Designing an antibody against a thiamine biosynthesis protein

A glycine sits at the very tip of our target, a thiamine biosynthesis protein from Propionibacterium freudenreichii. It ends a Gly-Gly tail, which has no side chains to offer a partner. The starting antibody Fv meets this tail and the strands beside it. All structures and binding effects here are computed predictions, not laboratory measurements.

Target sequence: MKVIINGEATQVDADTVAALVSQRTGRALAPDGTPADGGRLGLAVALNDEVVLRRNWHATPLTEGATIEIVTATQGG

Starting design: VH: QVQLVQSGAEVKKPGSSVKVSCKASGGFRLNGVFILSWVRQAPGQGLEWMGGIVPILDAANYAQKFQGRVTITADESTSTAYMELSSLRSEDTAVYYCARFRGYSGMDVWGQGTTVTVSS VL: DIQMTQSPSSVSTSVGDRVTITCRASQDISKKLAWYQQKPGKAPKLLIYDASSLQSGVPSRFSGSGSGTDFTLTISTLQPEDFATYYCQQYYSSSPTFGGGTKVDIK

Here is the predicted structure of the unmutated complex.
Amino acid sequence: MKVIINGEATQVDADTVAALVSQRTGRALAPDGTPADGGRLGLAVALNDEVVLRRNWHATPLTEGATIEIVTATQGG
Amino acid sequence: QVQLVQSGAEVKKPGSSVKVSCKASGGFRLNGVFILSWVRQAPGQGLEWMGGIVPILDAANYAQKFQGRVTITADESTSTAYMELSSLRSEDTAVYYCARFRGYSGMDVWGQGTTVTVSS
Amino acid sequence: DIQMTQSPSSVSTSVGDRVTITCRASQDISKKLAWYQQKPGKAPKLLIYDASSLQSGVPSRFSGSGSGTDFTLTISTLQPEDFATYYCQQYYSSSPTFGGGTKVDIK
């Protein structure tokens, strides 16, 4: 499916926010969006201009043409 | 209208600290997905990035030049961010701005600026 | 840090002139570059992001181009309100940096 991530048109093989985050980070996620390995994830997601809280990533579907914003804990500006 | 509103001008002595506030208003809150950056400008000089925070993650990062002297925090409950600069010197005299940075679209909302004057 | 070198540092020009400002990055920054306009006593205003994308509400006489290390801001037909200082800024790295600025003054 084609989506817009951080302003760039991107082809993704993910149907939920959780699947997208798991693929981009290489981390398996528990149903509440925490990393299964017990570490910290350090990112925030918005879908179509609305924040998707980590606990809701698993239940939040992606749709064709969705706009997705991702920021990480290491970004300064 | 989306706004960032900063605290008023300050006059400080060398060796002291200053804490500048930056409040999101006008339908804008600090619980979104963005970086809130702090940028200063000395008189007659250019723009200098100091650091930023991702408020929803409570994650701050600093320019190397300011590491150890600057602390950036955010309080989501009041939609207010803070920048504290310690061990002030005369060369810290500047206008200090906060700005929203959406990662891919530049700094699109700027506070009005806060003048900090450091003099003996 | 990625250094941004802006030129010229100033230009004296007239209403109606074409103005070209350049910005060079010390490494490849792709298109992760923004341009700002600043008037005395005011906060900067975003003009261009992603090297060439015009911010909403910015007049079409402003345009940006470039990728990699070399970038250009062009004002096709300078207006009286365009006398200001212009800054480029990279956001490719986690530590964004600004160019030194270009002051566009009346001749």

Numbering runs sequentially along each chain, and binder residues are marked heavy or light. Each variant is built on, and compared with, the best design so far: the incumbent.

The summary for heavy L57W is a large predicted setback. Heavy Leu57, in CDR-H2, rests against the target's Leu43, Ala44, Thr72 and Ala73. Tryptophan yields no reliable bound structure, perhaps because its rings are too bulky for this mostly nonpolar patch.

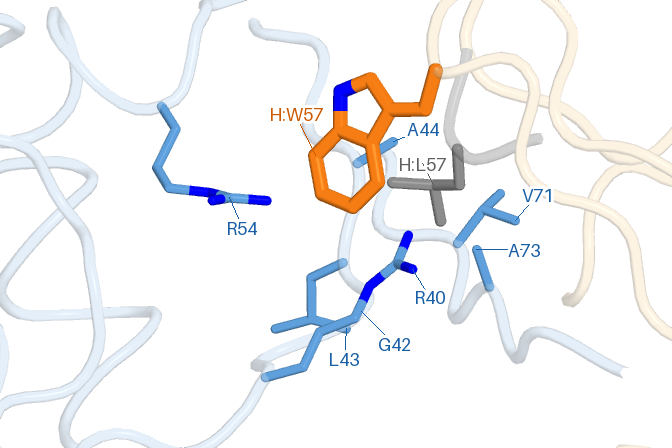
Heavy L57W near target Leu43, Ala44 and Ala73, with the old side chain gray, the new one orange and target residues blue. The close-ups each come from a single predicted structure, whose polar contacts are dashed; some don't hold up in repeat predictions, and the text doesn't count them.

The heavy L57K variant is predicted to bind far worse than the incumbent. Again the complex cannot be placed with confidence. Lysine would bring a charge into that same patch, so the two swaps suggest that leucine suits it in both size and greasiness.

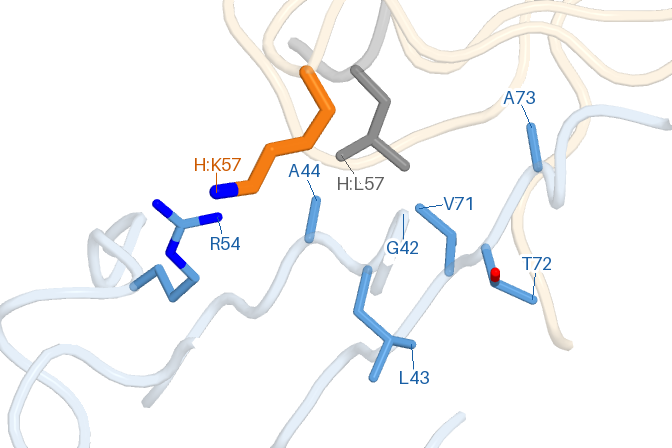
Heavy L57K near target Leu43, Ala44, Thr72 and Ala73.

With heavy F101P, predicted affinity worsens sharply. Heavy Phe101, in CDR-H3, lies against the target's terminal Gly77, whereas proline makes no lasting contact. Heavy Trp49 also loses its hold on target Gly76, hydrogen bond included. The phenyl ring probably forms one wall of the tail's pocket.

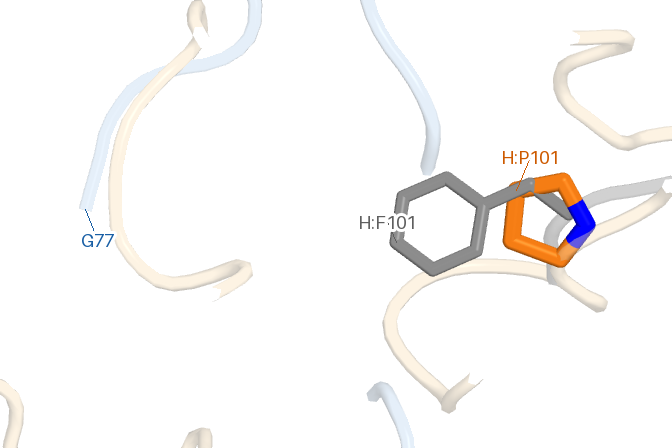
Heavy F101P beside target Gly77.

Modelled affinity after heavy G32F, I35V and Y104D stands below the incumbent's. Heavy Phe32 gains contact with target Ala46, Asp49 and Val51, and heavy Val35 still touches the tail. But heavy Asp104 trades tyrosine's hydrogen bond to target Glu69 for a like charge beside it. Repulsion is plausible, though this variant cannot apportion blame.

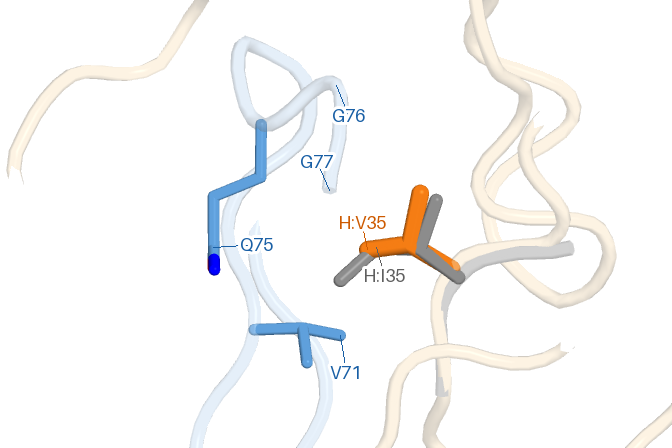
Heavy I35V near target Val71, Gln75, Gly76 and Gly77.

For heavy V33P and F34Y with light P96H, the computed verdict is strongly unfavorable. In the incumbent, heavy Val33 sits across the target's strands, heavy Phe34 grazes target Val71, and light Pro96 meets target Gly77. The variant has no dependable bound structure, so contacts cannot identify a culprit.

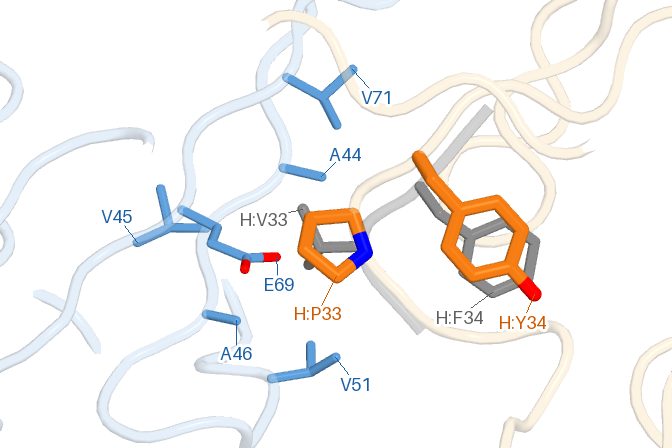
Heavy V33P and F34Y near target Ala44, Val45, Ala46 and Val71.

Following light K32Y, the complex shows impaired predicted binding. Lysine and tyrosine alike only brush target Glu8 from this CDR-L1 position, and neighboring light Lys31 even gains a salt bridge to it. The contacts do not explain the loss.

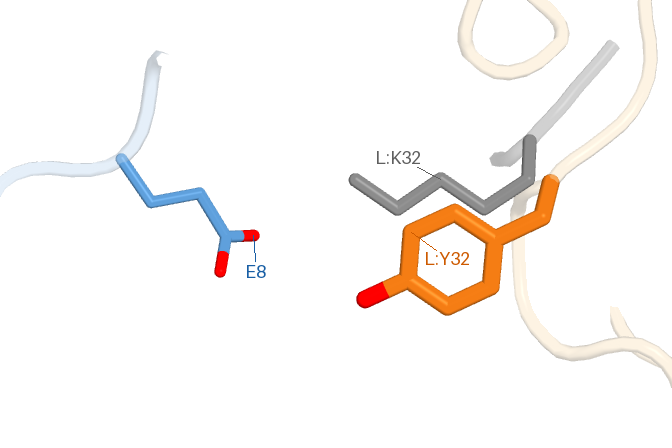
Light K32Y beside target Glu8.

Heavy N31L comes out as a neutral change in predicted binding. Both side chains at this CDR-H1 position merely skim target Val51, so the extra greasiness probably has little to work with. The starting design remains the incumbent.

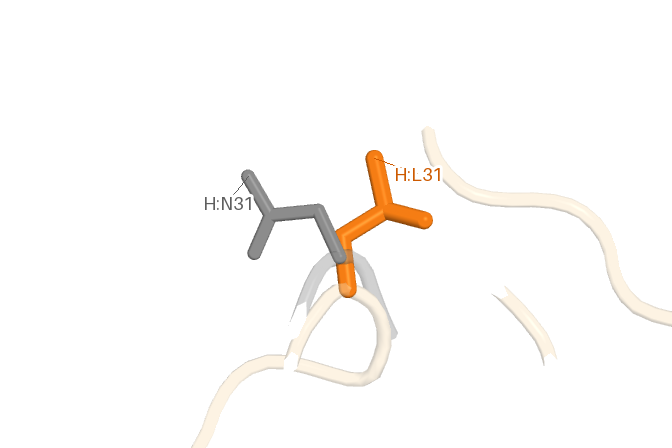
Heavy N31L, with no target residue close enough to draw.

The heavy I35L variant is expected to bind worse than the incumbent. Heavy Ile35, in CDR-H1, lines the target's Gln75, Gly76 and Gly77. Leucine leaves them, making only glancing contact with target Val71 and Thr72, and heavy Trp49 lets go of target Gly76. The two side chains are isomers, so shape seems to matter here.

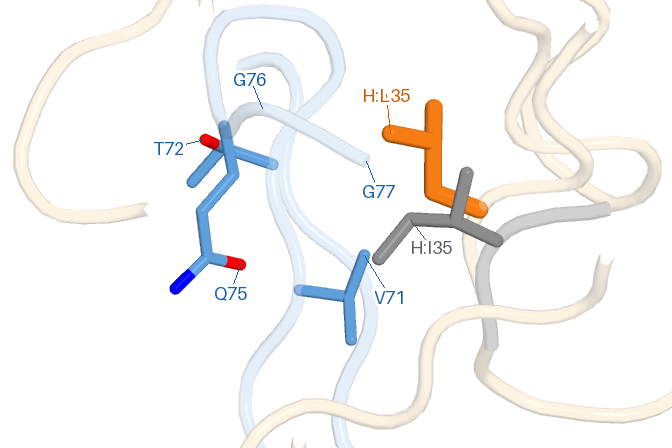
Heavy I35L near target Val71, Thr72, Gln75 and Gly76.

With heavy Y104S, predicted affinity improves. The tyrosine in CDR-H3 touches target Asn6, Gly7 and Glu69, hydrogen bonding to the last. Serine keeps the Asn6 contact and a side-chain bond to Glu69, and now the backbones of heavy Ser104 and Gly103 bond to that glutamate too. A smaller residue may let the loop settle around the carboxylate. This becomes the incumbent.

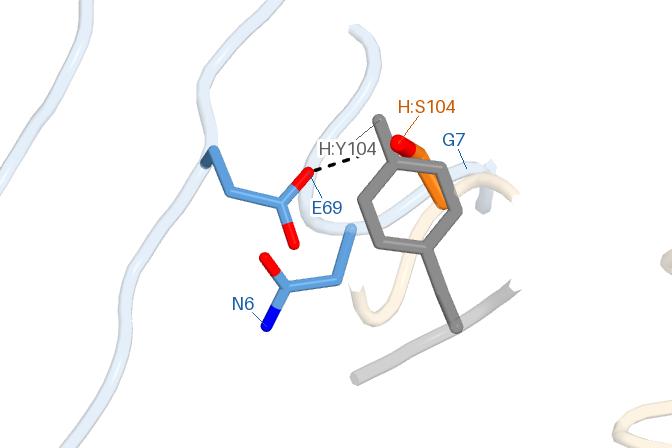
Heavy Y104S near target Asn6, Gly7 and Glu69.

Computed affinity after heavy V54Y stands far below the incumbent's. Heavy Val54, in CDR-H2, makes a compact nonpolar contact with target Val71. Tyrosine leaves the binding arrangement uncertain, perhaps for lack of room for a ring.

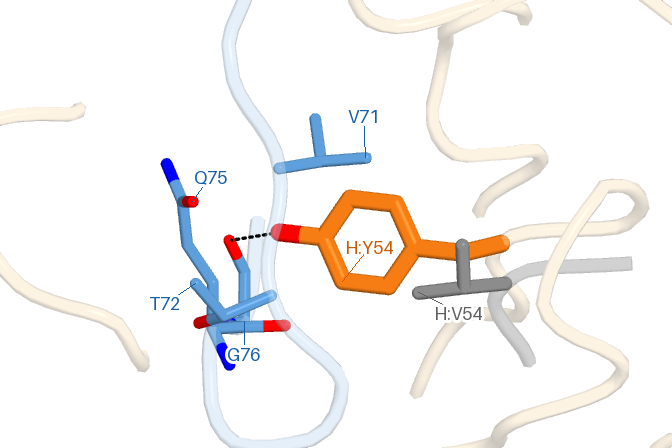
Heavy V54Y near target Val71, Thr72 and Gln75.

For heavy N61D, the predicted verdict is neutral. Heavy Asn61 hydrogen bonds to the backbone of target Ala73 and Gln75, while aspartate bonds to the backbone and side chain of target Thr74. The binder shifts, gaining contacts around the strands and shedding some at the tail. These may cancel out, and the swap is not kept.

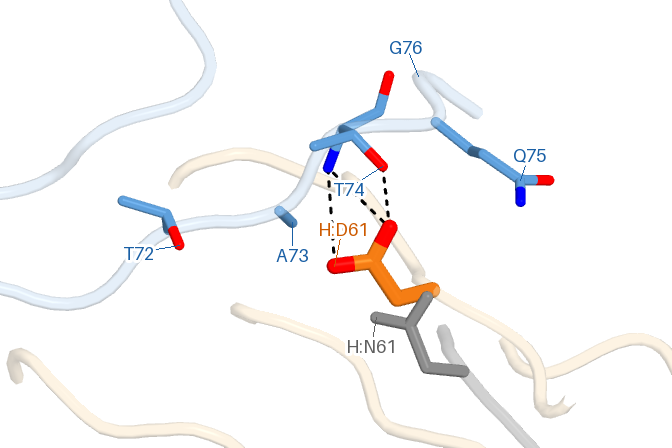
Heavy N61D near target Ala73, Thr74 and Gln75.

Following light S93Q, S94D and P96S, the complex shows improved predicted binding. Within CDR-L3, the backbone hydrogen bond to target Gly76 passes from light Ser94 to light Gln93, leaving light Asp94 on the fringe. Light Ser96 keeps proline's contact with target Gly77, which heavy Trp49 now meets as well. The loop may cradle the tail better, though no single swap can take credit. All three join the incumbent.

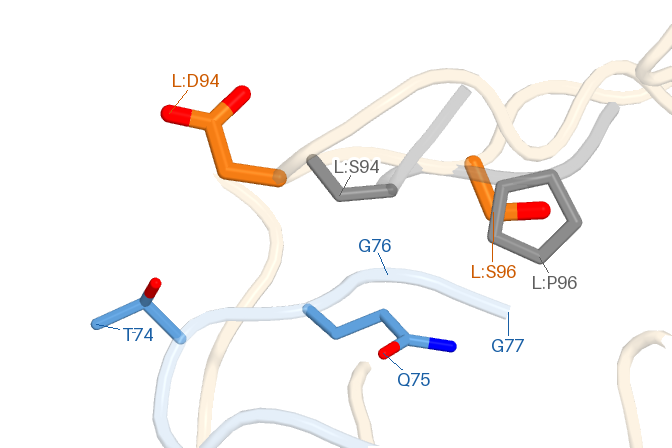
Light S94D and P96S near target Thr74, Gln75, Gly76 and Gly77.

Heavy V33P alone amounts to a large predicted setback. Proline touches the same target residues as valine: Ala44, Val45, Ala46, Glu69 and Val71. A salt bridge from light Lys32 to target Glu8 disappears, but the contacts hardly explain so big a drop. Proline's rigid backbone may strain CDR-H1, which would also fit the earlier triple swap containing it.

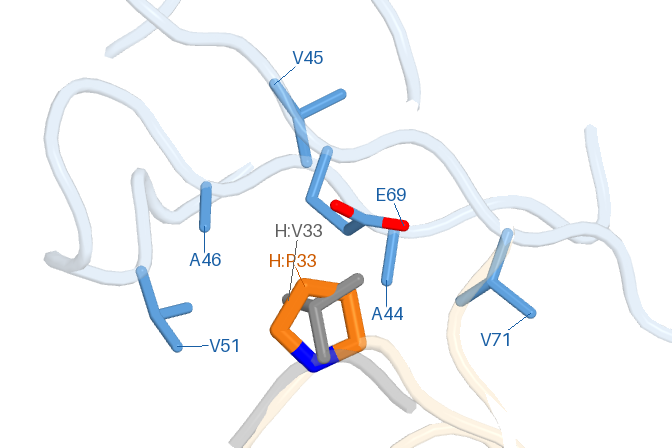
Heavy V33P near target Ala44, Val45, Ala46, Glu69 and Val71.

The variant with only heavy I35V is modelled as a worse binder than the incumbent. Isoleucine by now touches target Val71 and Gln75, while valine, one carbon shorter, reaches only Val71. The light Lys32 salt bridge goes here too. Together with the leucine result, this suggests that both reach and branching count.

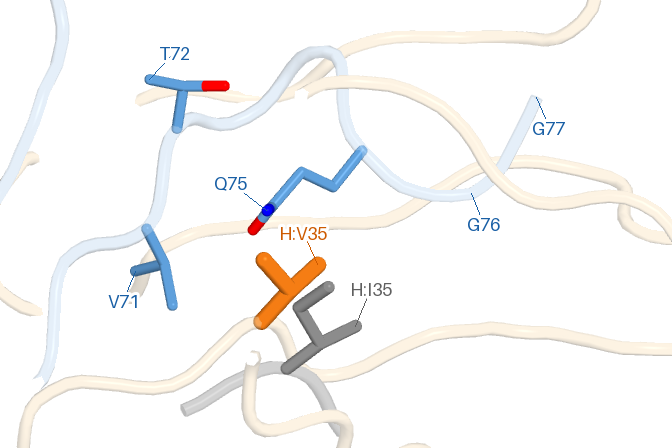
Heavy I35V near target Val71 and Gln75.

With heavy G103N, predicted affinity improves. Glycine offers just its backbone hydrogen bond to target Glu69. Asparagine keeps that, leans on target Asn6, and bonds to target Gln75 and the backbone of target Ile70. Its amide can both donate and accept hydrogen bonds, which seems to suit a spot between strand and tail. The swap is carried forward.

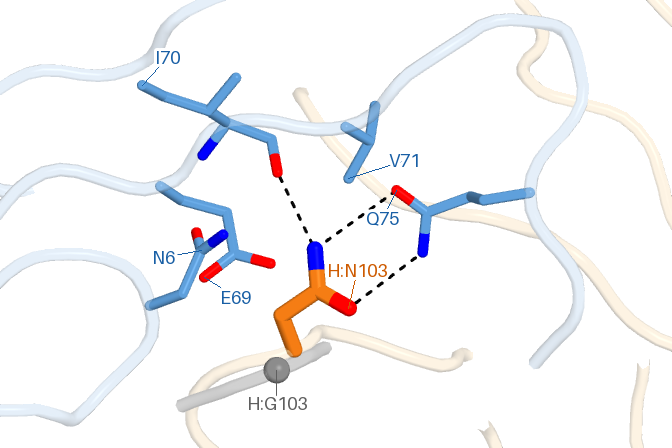
Heavy G103N near target Asn6, Glu69, Ile70 and Gln75.

Expected affinity after heavy N103Y stands below the incumbent's. Tyrosine reaches target Val71 and bonds to the backbone of target Gly76, but gives up the bond to target Ile70, while heavy Ser104 loses touch with target Asn6. The ring's new contacts apparently do not repay the loss of asparagine's close fit.

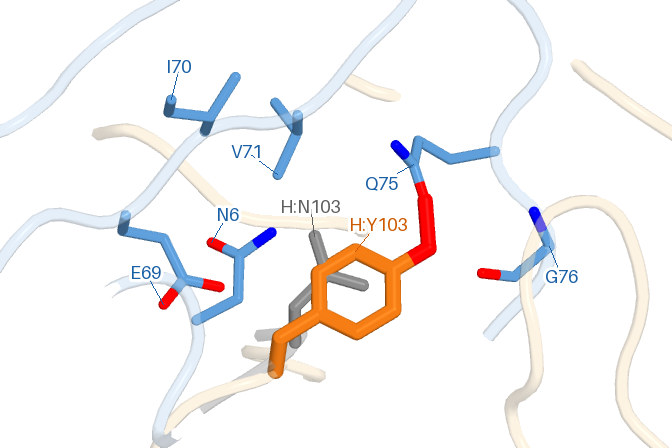
Heavy N103Y near target Asn6, Ile70, Val71, Gln75 and Gly76.

For light S95Y, the computed verdict is neutral. Neither side chain does more than graze the tail. Light Gln93 and Ser96 lose their tail contacts while heavy Ile35 picks up target Gly76 and Gly77, possibly an even trade. The incumbent stays.

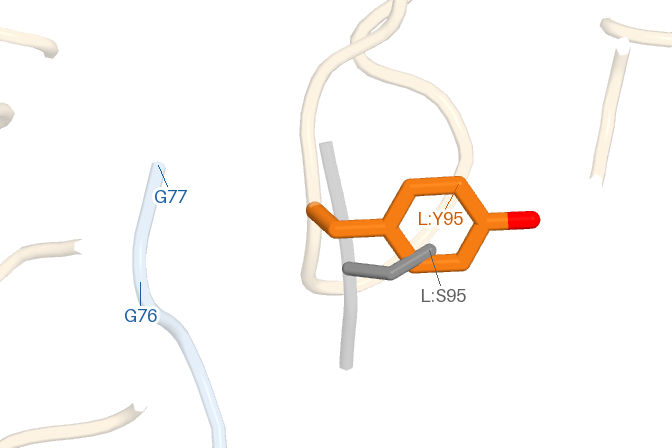
Light S95Y near target Gly76 and Gly77.

The best design overall carries heavy G103N and Y104S with light S93Q, S94D and P96S. It has a confidently modelled interface and is predicted to bind far better than the start.

Final design: VH: QVQLVQSGAEVKKPGSSVKVSCKASGGFRLNGVFILSWVRQAPGQGLEWMGGIVPILDAANYAQKFQGRVTITADESTSTAYMELSSLRSEDTAVYYCARFRNSSGMDVWGQGTTVTVSS VL: DIQMTQSPSSVSTSVGDRVTITCRASQDISKKLAWYQQKPGKAPKLLIYDASSLQSGVPSRFSGSGSGTDFTLTISTLQPEDFATYYCQQYYQDSSTFGGGTKVDIK

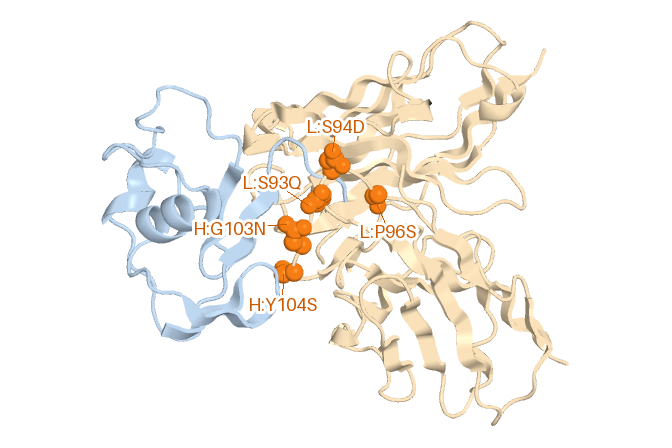
The whole final complex, with the target pale blue, the binder pale orange and side chains that differ from the start as orange spheres.

On the target's strands, the predictions favor compact nonpolar side chains: heavy Val33, Val54, Ile56 and Leu57, gathered around target Ala44 and Val71. For the tail, they favor a pocket lined by heavy Ile35 and the aromatic heavy Trp49 and Phe101, with light Ser96 alongside. Heavy Ser37, heavy Asn61 and the main chain of light Gln93 hydrogen bond to the tail's backbone. Around target Glu69, they favor small, uncharged polar residues, heavy Asn103 and Ser104, which bond through both side chain and backbone.

The predictions argue against large rings at heavy 54, 57 and 103, lysine at heavy 57, tyrosine at light 32, proline at heavy 33 or 101, and even close relatives of isoleucine at heavy 35. A negative charge beside target Glu69 is also suspect, though it appears only in combination with other swaps.